# Fitting a minibinder to the strands of an AbrB-family protein

A glutamine on an exposed β-strand offers a binder two kinds of grip: backbone hydrogen bonds and a side chain to pack against. It belongs to our target, an AbrB/MazE/SpoVT family DNA-binding domain-containing protein from Methanotrichaceae. All structures and outcomes described here are computed predictions, plausible but untested by experiment.

Target sequence: MSEAEKFEFEAEVDGEGRIRIPGDVQKASGAFTDSIVTIKMKPIMDKEKMPVEMHPKMPENFEFTDQVDEEAFVRIPEMIRKSSGVSSGFTISASVEHVLREEKKQAVYKYQFLDKVDAEGRITIPELIRSSAGISSGNVVSIRLRHVLDSENKPIERIEEYVEKFDFSSQVDEEGRITIPDDIRESVPIALGSVVTVKMEQVLD

Starting 68-residue binder: SAKEKIKELREVLLENRKKLNVAIYPDPESGGYKMTIAWEEDDSMSDETLKRVDDLVDEAFLEFIPEQ

In silico complex, binder last:
């Protein structure tokens, strides 16, 4: 199965957000204990065994990487659970896309997202990021703007060169928002409704 | 395409034993989709590798946005 290298299965999500890789999939893919696996998934049934509705514009796509534990479980990351709406008792359709045999220390996560700038020059860090990174109101985050897009969703060319150098820190408010500093907004004409892509470099405090 | 850039990103990160999480999910306000990419980094990654990862993430977003 060299070209496909995927192994599909259905699994029920347990009370800790985990799914078990079936024994036949483990043997076929090599996804044994301590392997690092890439899983693509989508929810198919809720806990009442009713089909999960798919949005009509684009197939939802959820992918994560985790290390297989001693009981052949992987844990669906909180970011994926929140964005997919999956919780305990849901059934998901999953495939093992890639397997590495590895025992490695955990590292620090970086995040990138897009958002529209509001009338006060603020962007909202998605809830799935805030929960995953442990960000609360009052925390200070280090931010790098990556792109500012025009009304046709194209990167503003002059700003693209300039934005690669725009790092700032902002305190997260009670609604999960951060404010783009006035000097940046004036230099890069960022207005209400501008779409930005944002890299969150680190949580400072 | 955004999917092709995500595949390249996964390959680079897995070669460096780093995890990648990608969520593409509905945005009710716009009627389209949003994307969030989360990945691991540490001191073992060279500056060249870190730059390549940043570039691939950027390219994934630039490809994703017009596909909406």
């Amino acid at each position: 199965m060299s070209e496909a290298e995927k192994f599909e299965f259905e699994a029920e999500v347990d009370g800790e957000g985990r799914i078990r890789i079936p024994g036949d999939v483990q043997k076929a893919s090599g996804a044994f204990t301590d392997s690092i696996v890439t899983i693509k998934m989508k929810p198919i049934m809720d806990k009442e065994k009713m089909p999960v509705e798919m949005h009509p514009k684009m197939p939802e796509n959820f992918e994560f990487t985790d290390q297989v534990d001693e009981e052949a479980f992987v844990r669906i990351p909180e970011m994926i659970r929140k964005s997919s709406g999956v919780s305990s008792g849901f059934t998901i359709s999953a495939s093992v896309e890639h397997v590495l045999r590895e025992e490695k220390k955990q590292a620090v996560y970086k995040y990138q997202f897009l958002d529209k700038v509001d009338a006060e020059g603020r962007i909202t860090i998605p809830e799935l990021i805030r929960s995953s990174a442990g960000i609360s109101s009052g925390n200070v985050v280090s931010i790098r703007l990556r792109h500012v897009l025009d009304s046709e969703n194209k990167p503003i060319e002059r700003i693209e060169e300039y934005v690669e150098k725009f790092d700032f820190s902002s305190q997260v408010d009670e609604e999960g928002r951060i404010t783009i500093p006035d000097d940046i907004r004036e230099s890069v004409p960022i207005a209400l409704g501008s779409v930005v892509t944002v890299k969150m470099e680190q949580v400072l405090d | 395409s955004a999917k092709e850039k995500i595949k390249e990103l996964r390959e680079v990160l897995l070669e460096n034993r780093k995890k990648l999480n990608v969520a593409i999910y509905p945005d009710p306000e716009s009627g389209g989709y949003k994307m969030t990419i989360a990945w691991e980094e540490d001191d073992s990654m060279s500056d060249e590798t870190l730059k390549r990862v940043d570039d691939l993430v950027d390219e994934a977003f630039l490809e994703f946005i017009p596909e909406q």

The glutamine is target Q112. The binder's second strand pairs with target V108, K110 and Q112, while its second helix lies across target Q112, L114 and R146. Its first strand and the preceding loop meet the target around T65. Each variant is compared with the parent sequence, the best design so far. Mutations always belong to the binder, as do residues not marked as the target's.

## The two strands and the second helix

E40Q/P66E is predicted to give a tighter binder than the starting sequence. On the second strand, Q40 rests against target A107 and Y109 just as the glutamate does, and position 66 in the second helix has no lasting contact in either form. Removing a charge or relieving the helix of a proline might help, but the contacts do not explain the gain. This variant becomes the parent sequence.

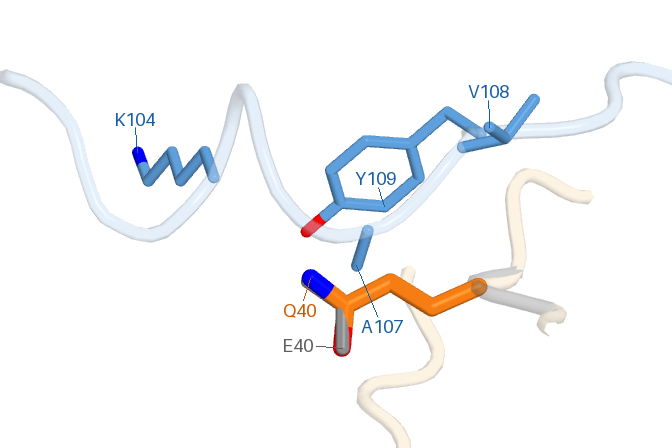
E40Q beside target A107 and Y109, with the old side chain gray, the new one orange and target residues blue. Here and below, any dashes link polar atoms that lie close in one sampled model; the text goes by what most predictions agree on, which may be fewer bonds.

Against the parent sequence, L13M/N21Q likely ties on predicted binding. Position 13 in the first helix makes no stable contact either way. On the first strand, N21 only grazes target Y109, whereas the longer glutamine hydrogen-bonds to it and reaches target P77. These additions bring no evident net benefit, and the parent stays.

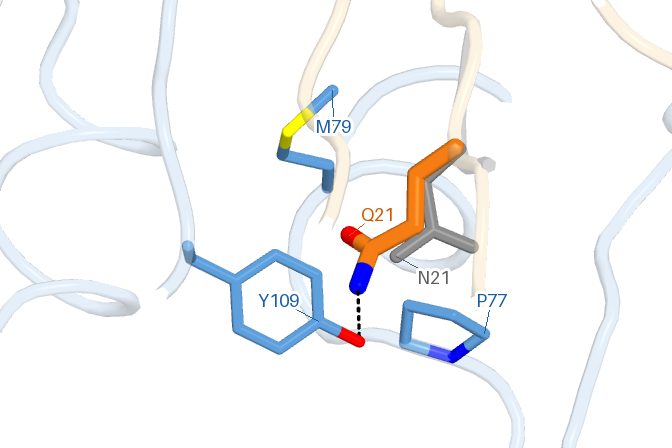
N21Q near target P77, M79 and Y109.

Q40S/V57F seems to diminish predicted affinity sharply. S40 loses target A107, while F57 in the second helix spreads beyond target Q112 to F113, L114 and T197, a patch that binder F61 occupies in the parent. The binder shifts, and W39 loses target Y111 and K199. Crowding is a plausible cause, although the serine may contribute.

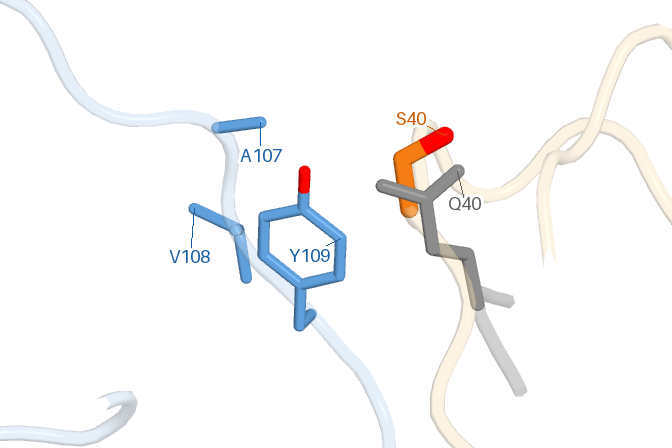
Q40S beside target A107, V108 and Y109.

Y25A/F61T is predicted to reduce affinity relative to the parent sequence. Alanine on the first strand gives up the tyrosine's contact with target L128. In the helix, T61 hydrogen-bonds to target Q112 and still meets target T197, but leaves target F113 and L114. The new polar contact apparently cannot repay the loss of both rings.

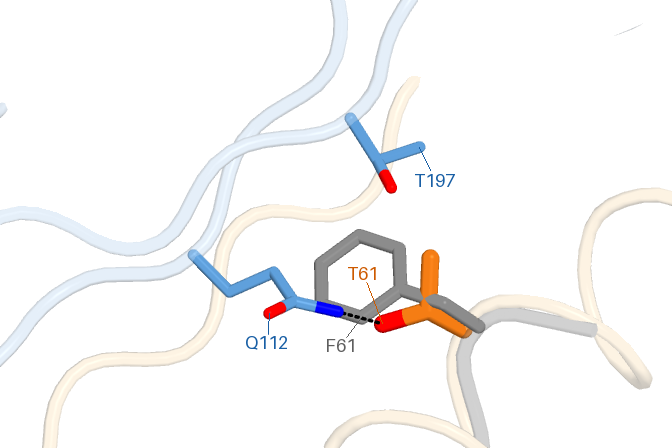
F61T with target Q112 and T197.

In variant Q40A/F61L, modelled affinity decreases. A40 no longer reaches target A107, and L61 keeps target Q112 and T197 but misses F113 and L114. Leucine preserves hydrophobicity, so the reach of the flat ring may be what matters, though the change at position 40 could share the blame.

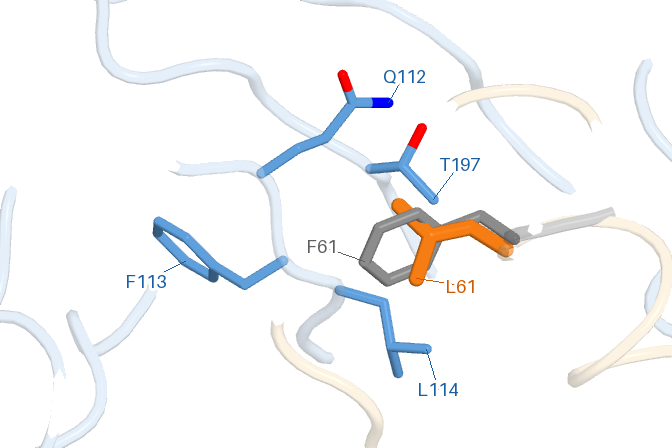
F61L facing target Q112, F113, L114 and T197.

V22I/T36I is expected to yield a tighter binder than the parent sequence. I22 on the first strand only brushes target I80. On the second strand, I36 retains the threonine's contacts with target L128 and I129 and adds target M79 and P126.

Isoleucine keeps the β-branched shape that suits a strand while replacing a hydroxyl with hydrocarbon, a sensible match for this nonpolar patch. That is the likelier source of the gain, but neither mutation is tested alone, and N21 also acquires a hydrogen bond to target Y109. Both mutations join the parent sequence.

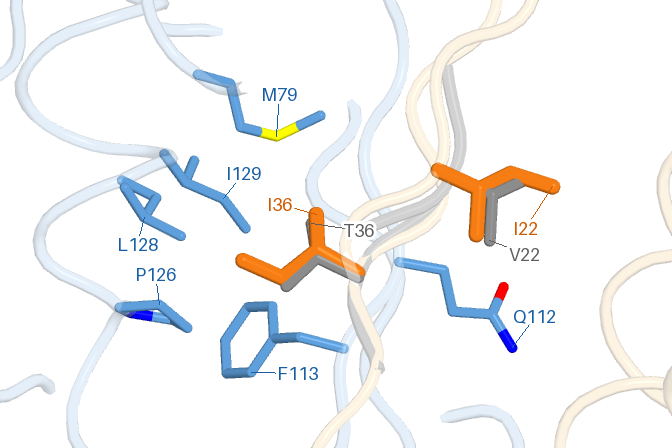
T36I and V22I, with target M79, P126, L128 and I129.

## Around the central glutamine

Against this new parent, W39S/Q40W loses heavily on predicted binding. W39 on the second strand lies across target K110, Y111, Q112 and K199, whereas serine keeps only the backbone hydrogen bond to target K110. W40 meets the same residues as the glutamine it replaces. Adjacent strand side chains point in opposite directions, so a tryptophan moved one place along probably cannot fill the vacancy.

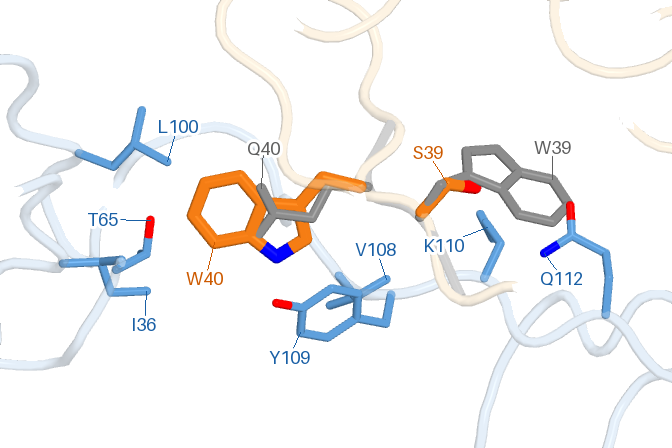
W39S/Q40W along target V108, Y109, K110 and Q112.

D58S/F61V seems, in the model, to weaken binding greatly. D58 hydrogen-bonds to target Q112, forms a salt bridge with target R146 and leans on target H147; serine merely skims them. V61 keeps just a trace of contact with target Q112, and F64 loses target L114. The second helix thus gives up polar and nonpolar anchorage together.

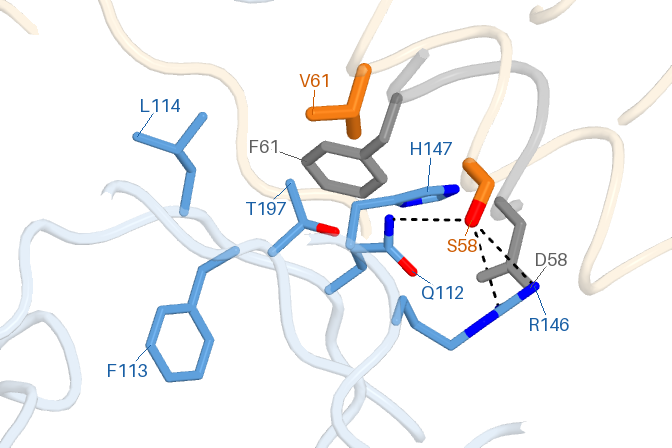
D58S/F61V opposite target Q112, L114, R146 and H147.

## The loop before the first strand

K19F/E29D is predicted to lower affinity for the target. K19 lies against target T65 and Y109 and pairs its charge with target D66. Phenylalanine extends the packing to target I36 and K104 but cannot form the salt bridge. Position 29, in another loop, has no persistent contact with either acidic side chain.

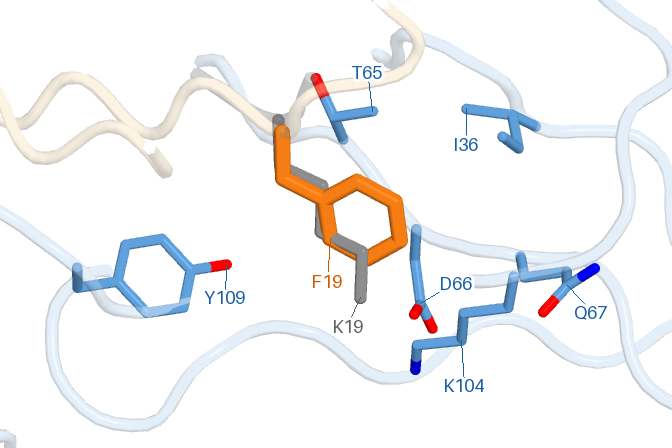
K19F among target T65, D66, K104 and Y109.

In variant K18L/K19F, computed affinity roughly matches that of the parent sequence, which is retained. F19 makes the same trade as before, and either residue at position 18 scarcely meets target A107. Losing the salt bridge therefore need not produce a net loss. The partner mutations may account for the difference, perhaps through the new contacts that N16 and R17 make here with target K105.

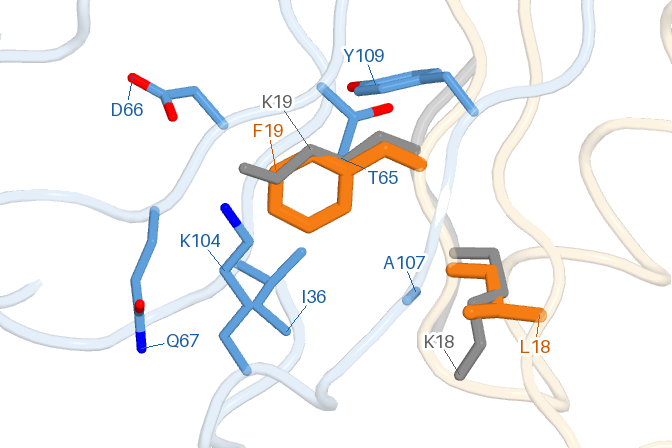
K18L/K19F near target D66, K104, A107 and Y109.

## The middle of the second strand

W39Q/V57Y is expected to make a far looser binder than the parent sequence. The model finds no reliable placement for this variant, so its contacts cannot be described. It removes the tryptophan that covers target K110 through Q112 and puts a large ring where V57 meets target Q112. Both changes echo earlier unfavorable pairs.

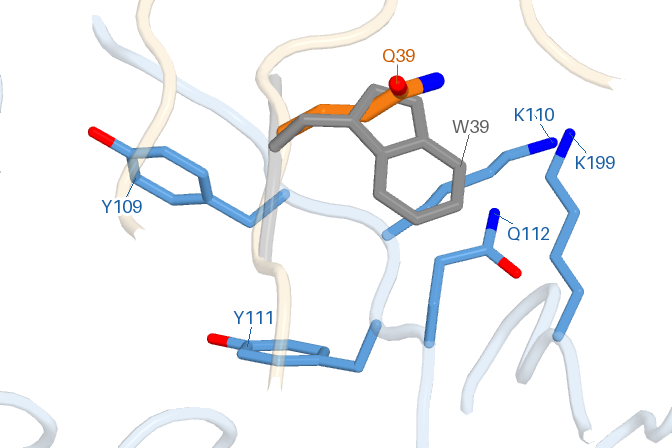
W39Q with target K110, Y111, Q112 and K199.

W39E/D58K loses to the parent by a wide margin on modelled binding. E39 gains a hydrogen bond to target Q112 and a salt bridge to target K199, but lacks the tryptophan's broad packing. K58 pairs with target E164, yet brings positive charge close to target R146, the aspartate's former partner. Lost packing and repulsion probably outweigh the new ion pairs.

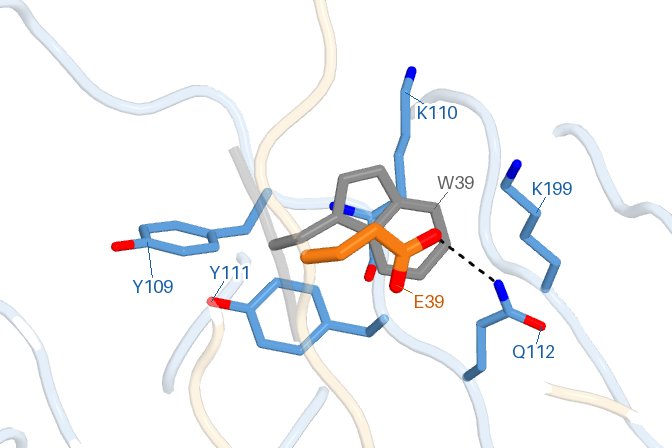
W39E beside target K110, Q112 and K199.

L14I/I37L seems to diminish modelled affinity. I14 in the first helix settles against target H98 and L100, where leucine makes only glancing contacts, and L37 preserves the backbone bond to target Q112. N21 loses its hydrogen bond to target Y109. The contacts offer little further explanation, although leucine generally favors strands less than isoleucine does.

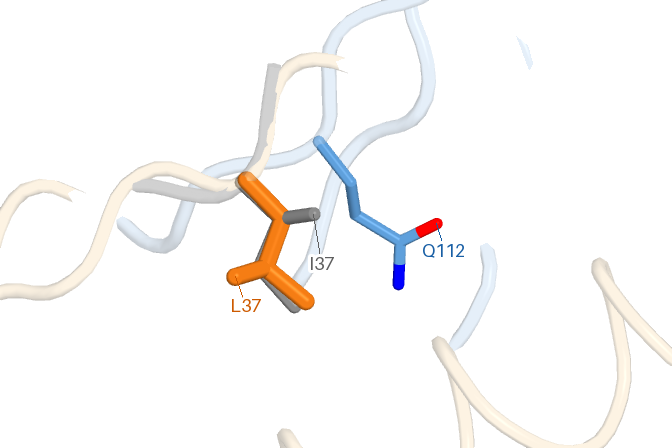
I37L next to target Q112.

## The rim of the interface

K19Q/L62R, compared with the parent sequence, is predicted to reduce affinity severely. Q19 exchanges the salt bridge with target D66 for a hydrogen bond to target Y109. In the second helix, R62 hydrogen-bonds to target H147 but loses the leucine's contact with target P155, and I65 leaves target N153. Since K18L/K19F tolerates losing the salt bridge, disturbed helix packing is a reasonable suspect.

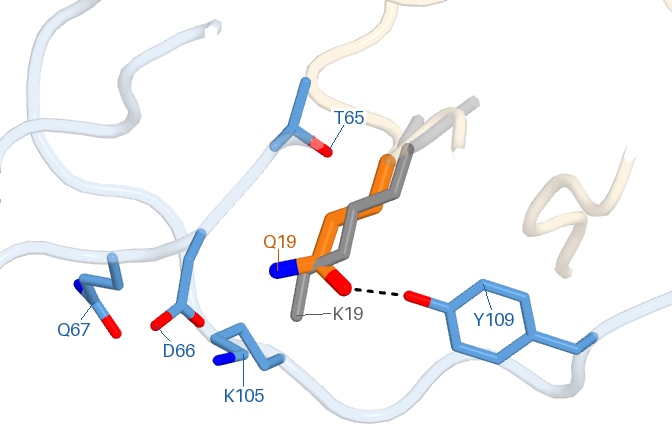
K19Q near target T65, D66 and Y109.

In variant R17I/Y33N, expected affinity falls below the parent's. The loop residue R17 lies along target L100 and forms a salt bridge with target E102; isoleucine retains only packing against the latter. On the second strand, N33 gives up the tyrosine's contact with target K57 and just grazes target M58. Either loss could matter.

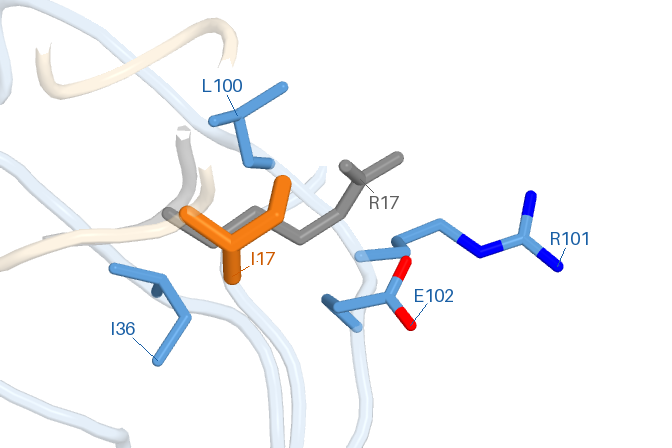
R17I beside target L100, R101 and E102.

## Strand ends and the first strand

P26G/E41S is expected to loosen binding considerably. S41 keeps the second strand's backbone bond to target V108 but loses the glutamate's packing against target K110. The first strand gains backbone bonds, including one from G26 to target E60, while K34 loses its salt bridge with target D115. Glycine's flexibility and the shorter, uncharged serine may both carry a cost.

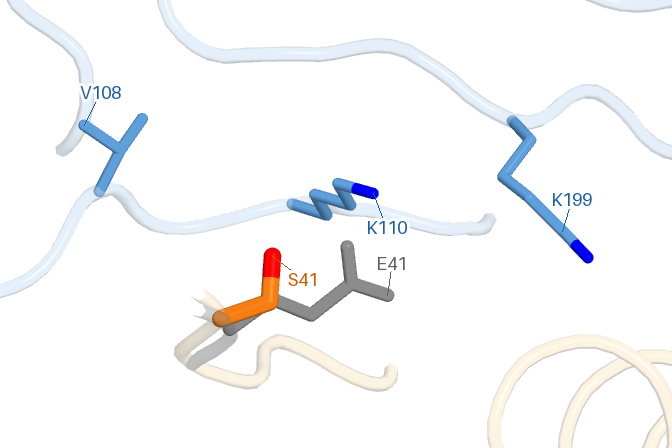
E41S with target V108, K110 and K199.

Against the parent sequence, I24L/E41Y loses badly on computed binding. L24 sits more firmly on target P59 and gains a backbone hydrogen bond to target S83, while Y41 spreads over target V108, Y109 and K110. These richer contacts do not explain the result. As in the preceding variant, however, a negative charge disappears beside target K110 and N21 loses its bond to target Y109, either of which may contribute.

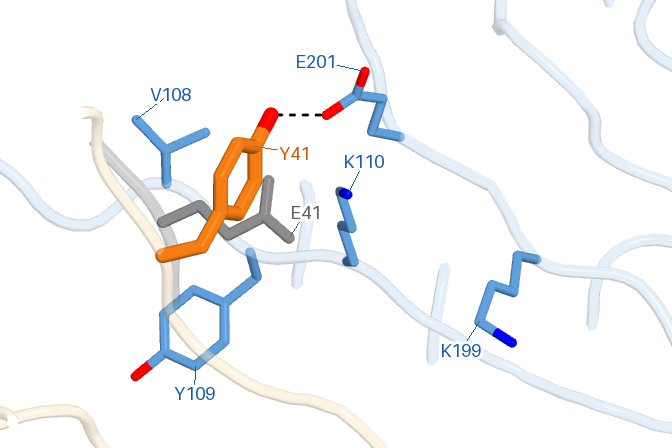
E41Y alongside target V108, Y109 and K110.

A23R/Y25T seems to lessen predicted affinity. R23 trades the alanine's contact with target M79 for target S83 and L128, hydrogen-bonding to the serine. T25 loses the tyrosine's hold on target L128, and binder I36 also parts from that leucine. A long charged residue and a small polar one probably suit this hydrophobic patch less well than the original pair.

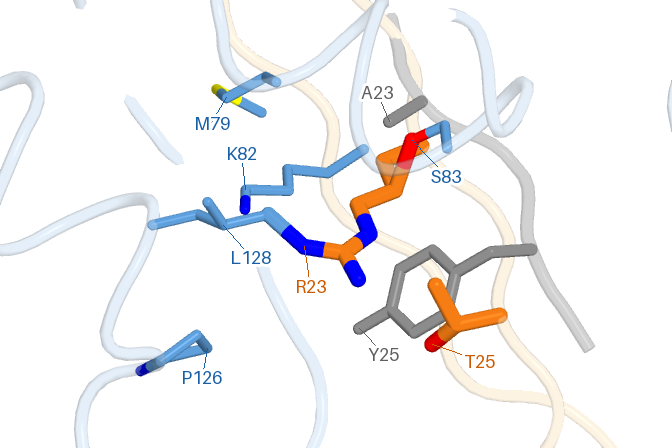
A23R/Y25T near target M79, S83 and L128.

## The interface as a whole

The best design carries V22I/T36I/E40Q/P66E and is predicted to bind far more strongly than the starting design.

Final sequence: SAKEKIKELREVLLENRKKLNIAIYPDPESGGYKMIIAWQEDDSMSDETLKRVDDLVDEAFLEFIEEQ

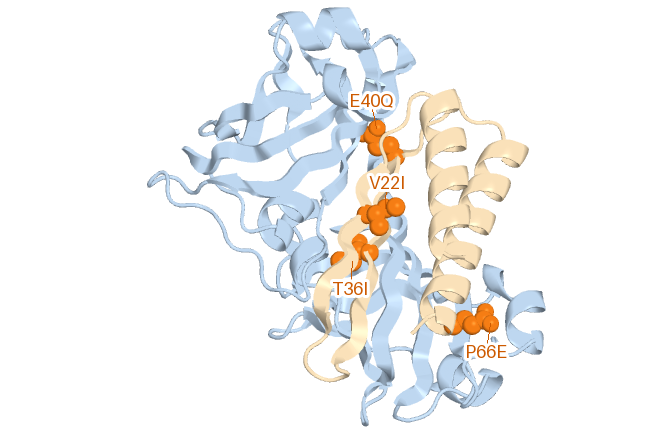
The final complex, with the target pale blue, the binder pale orange and side chains that differ from the start as orange spheres.

Because the mutations come in pairs, preferences at single positions remain inferences. The predictions favor a second strand that pairs with target V108, K110 and Q112 and presents a branched hydrophobic residue at 36 for the patch around target M79 and L128. They also favor tryptophan at 39, glutamine at 40 and glutamate at 41 beside target K110.

On the second helix, the preferred arrangement is a compact valine at 57, aspartate at 58 facing target R146, phenylalanine at 61 reaching target F113 and L114, and leucine at 62. Toward the rim, R17 and the tyrosines at 25 and 33 appear worth keeping.

The predictions disfavor shrinking W39 or F61, placing a large ring at 57, removing the acids at 41 or 58, and putting arginine at 23 or 62. Extra hydrogen bonds or salt bridges are not expected to compensate for lost packing around target Q112.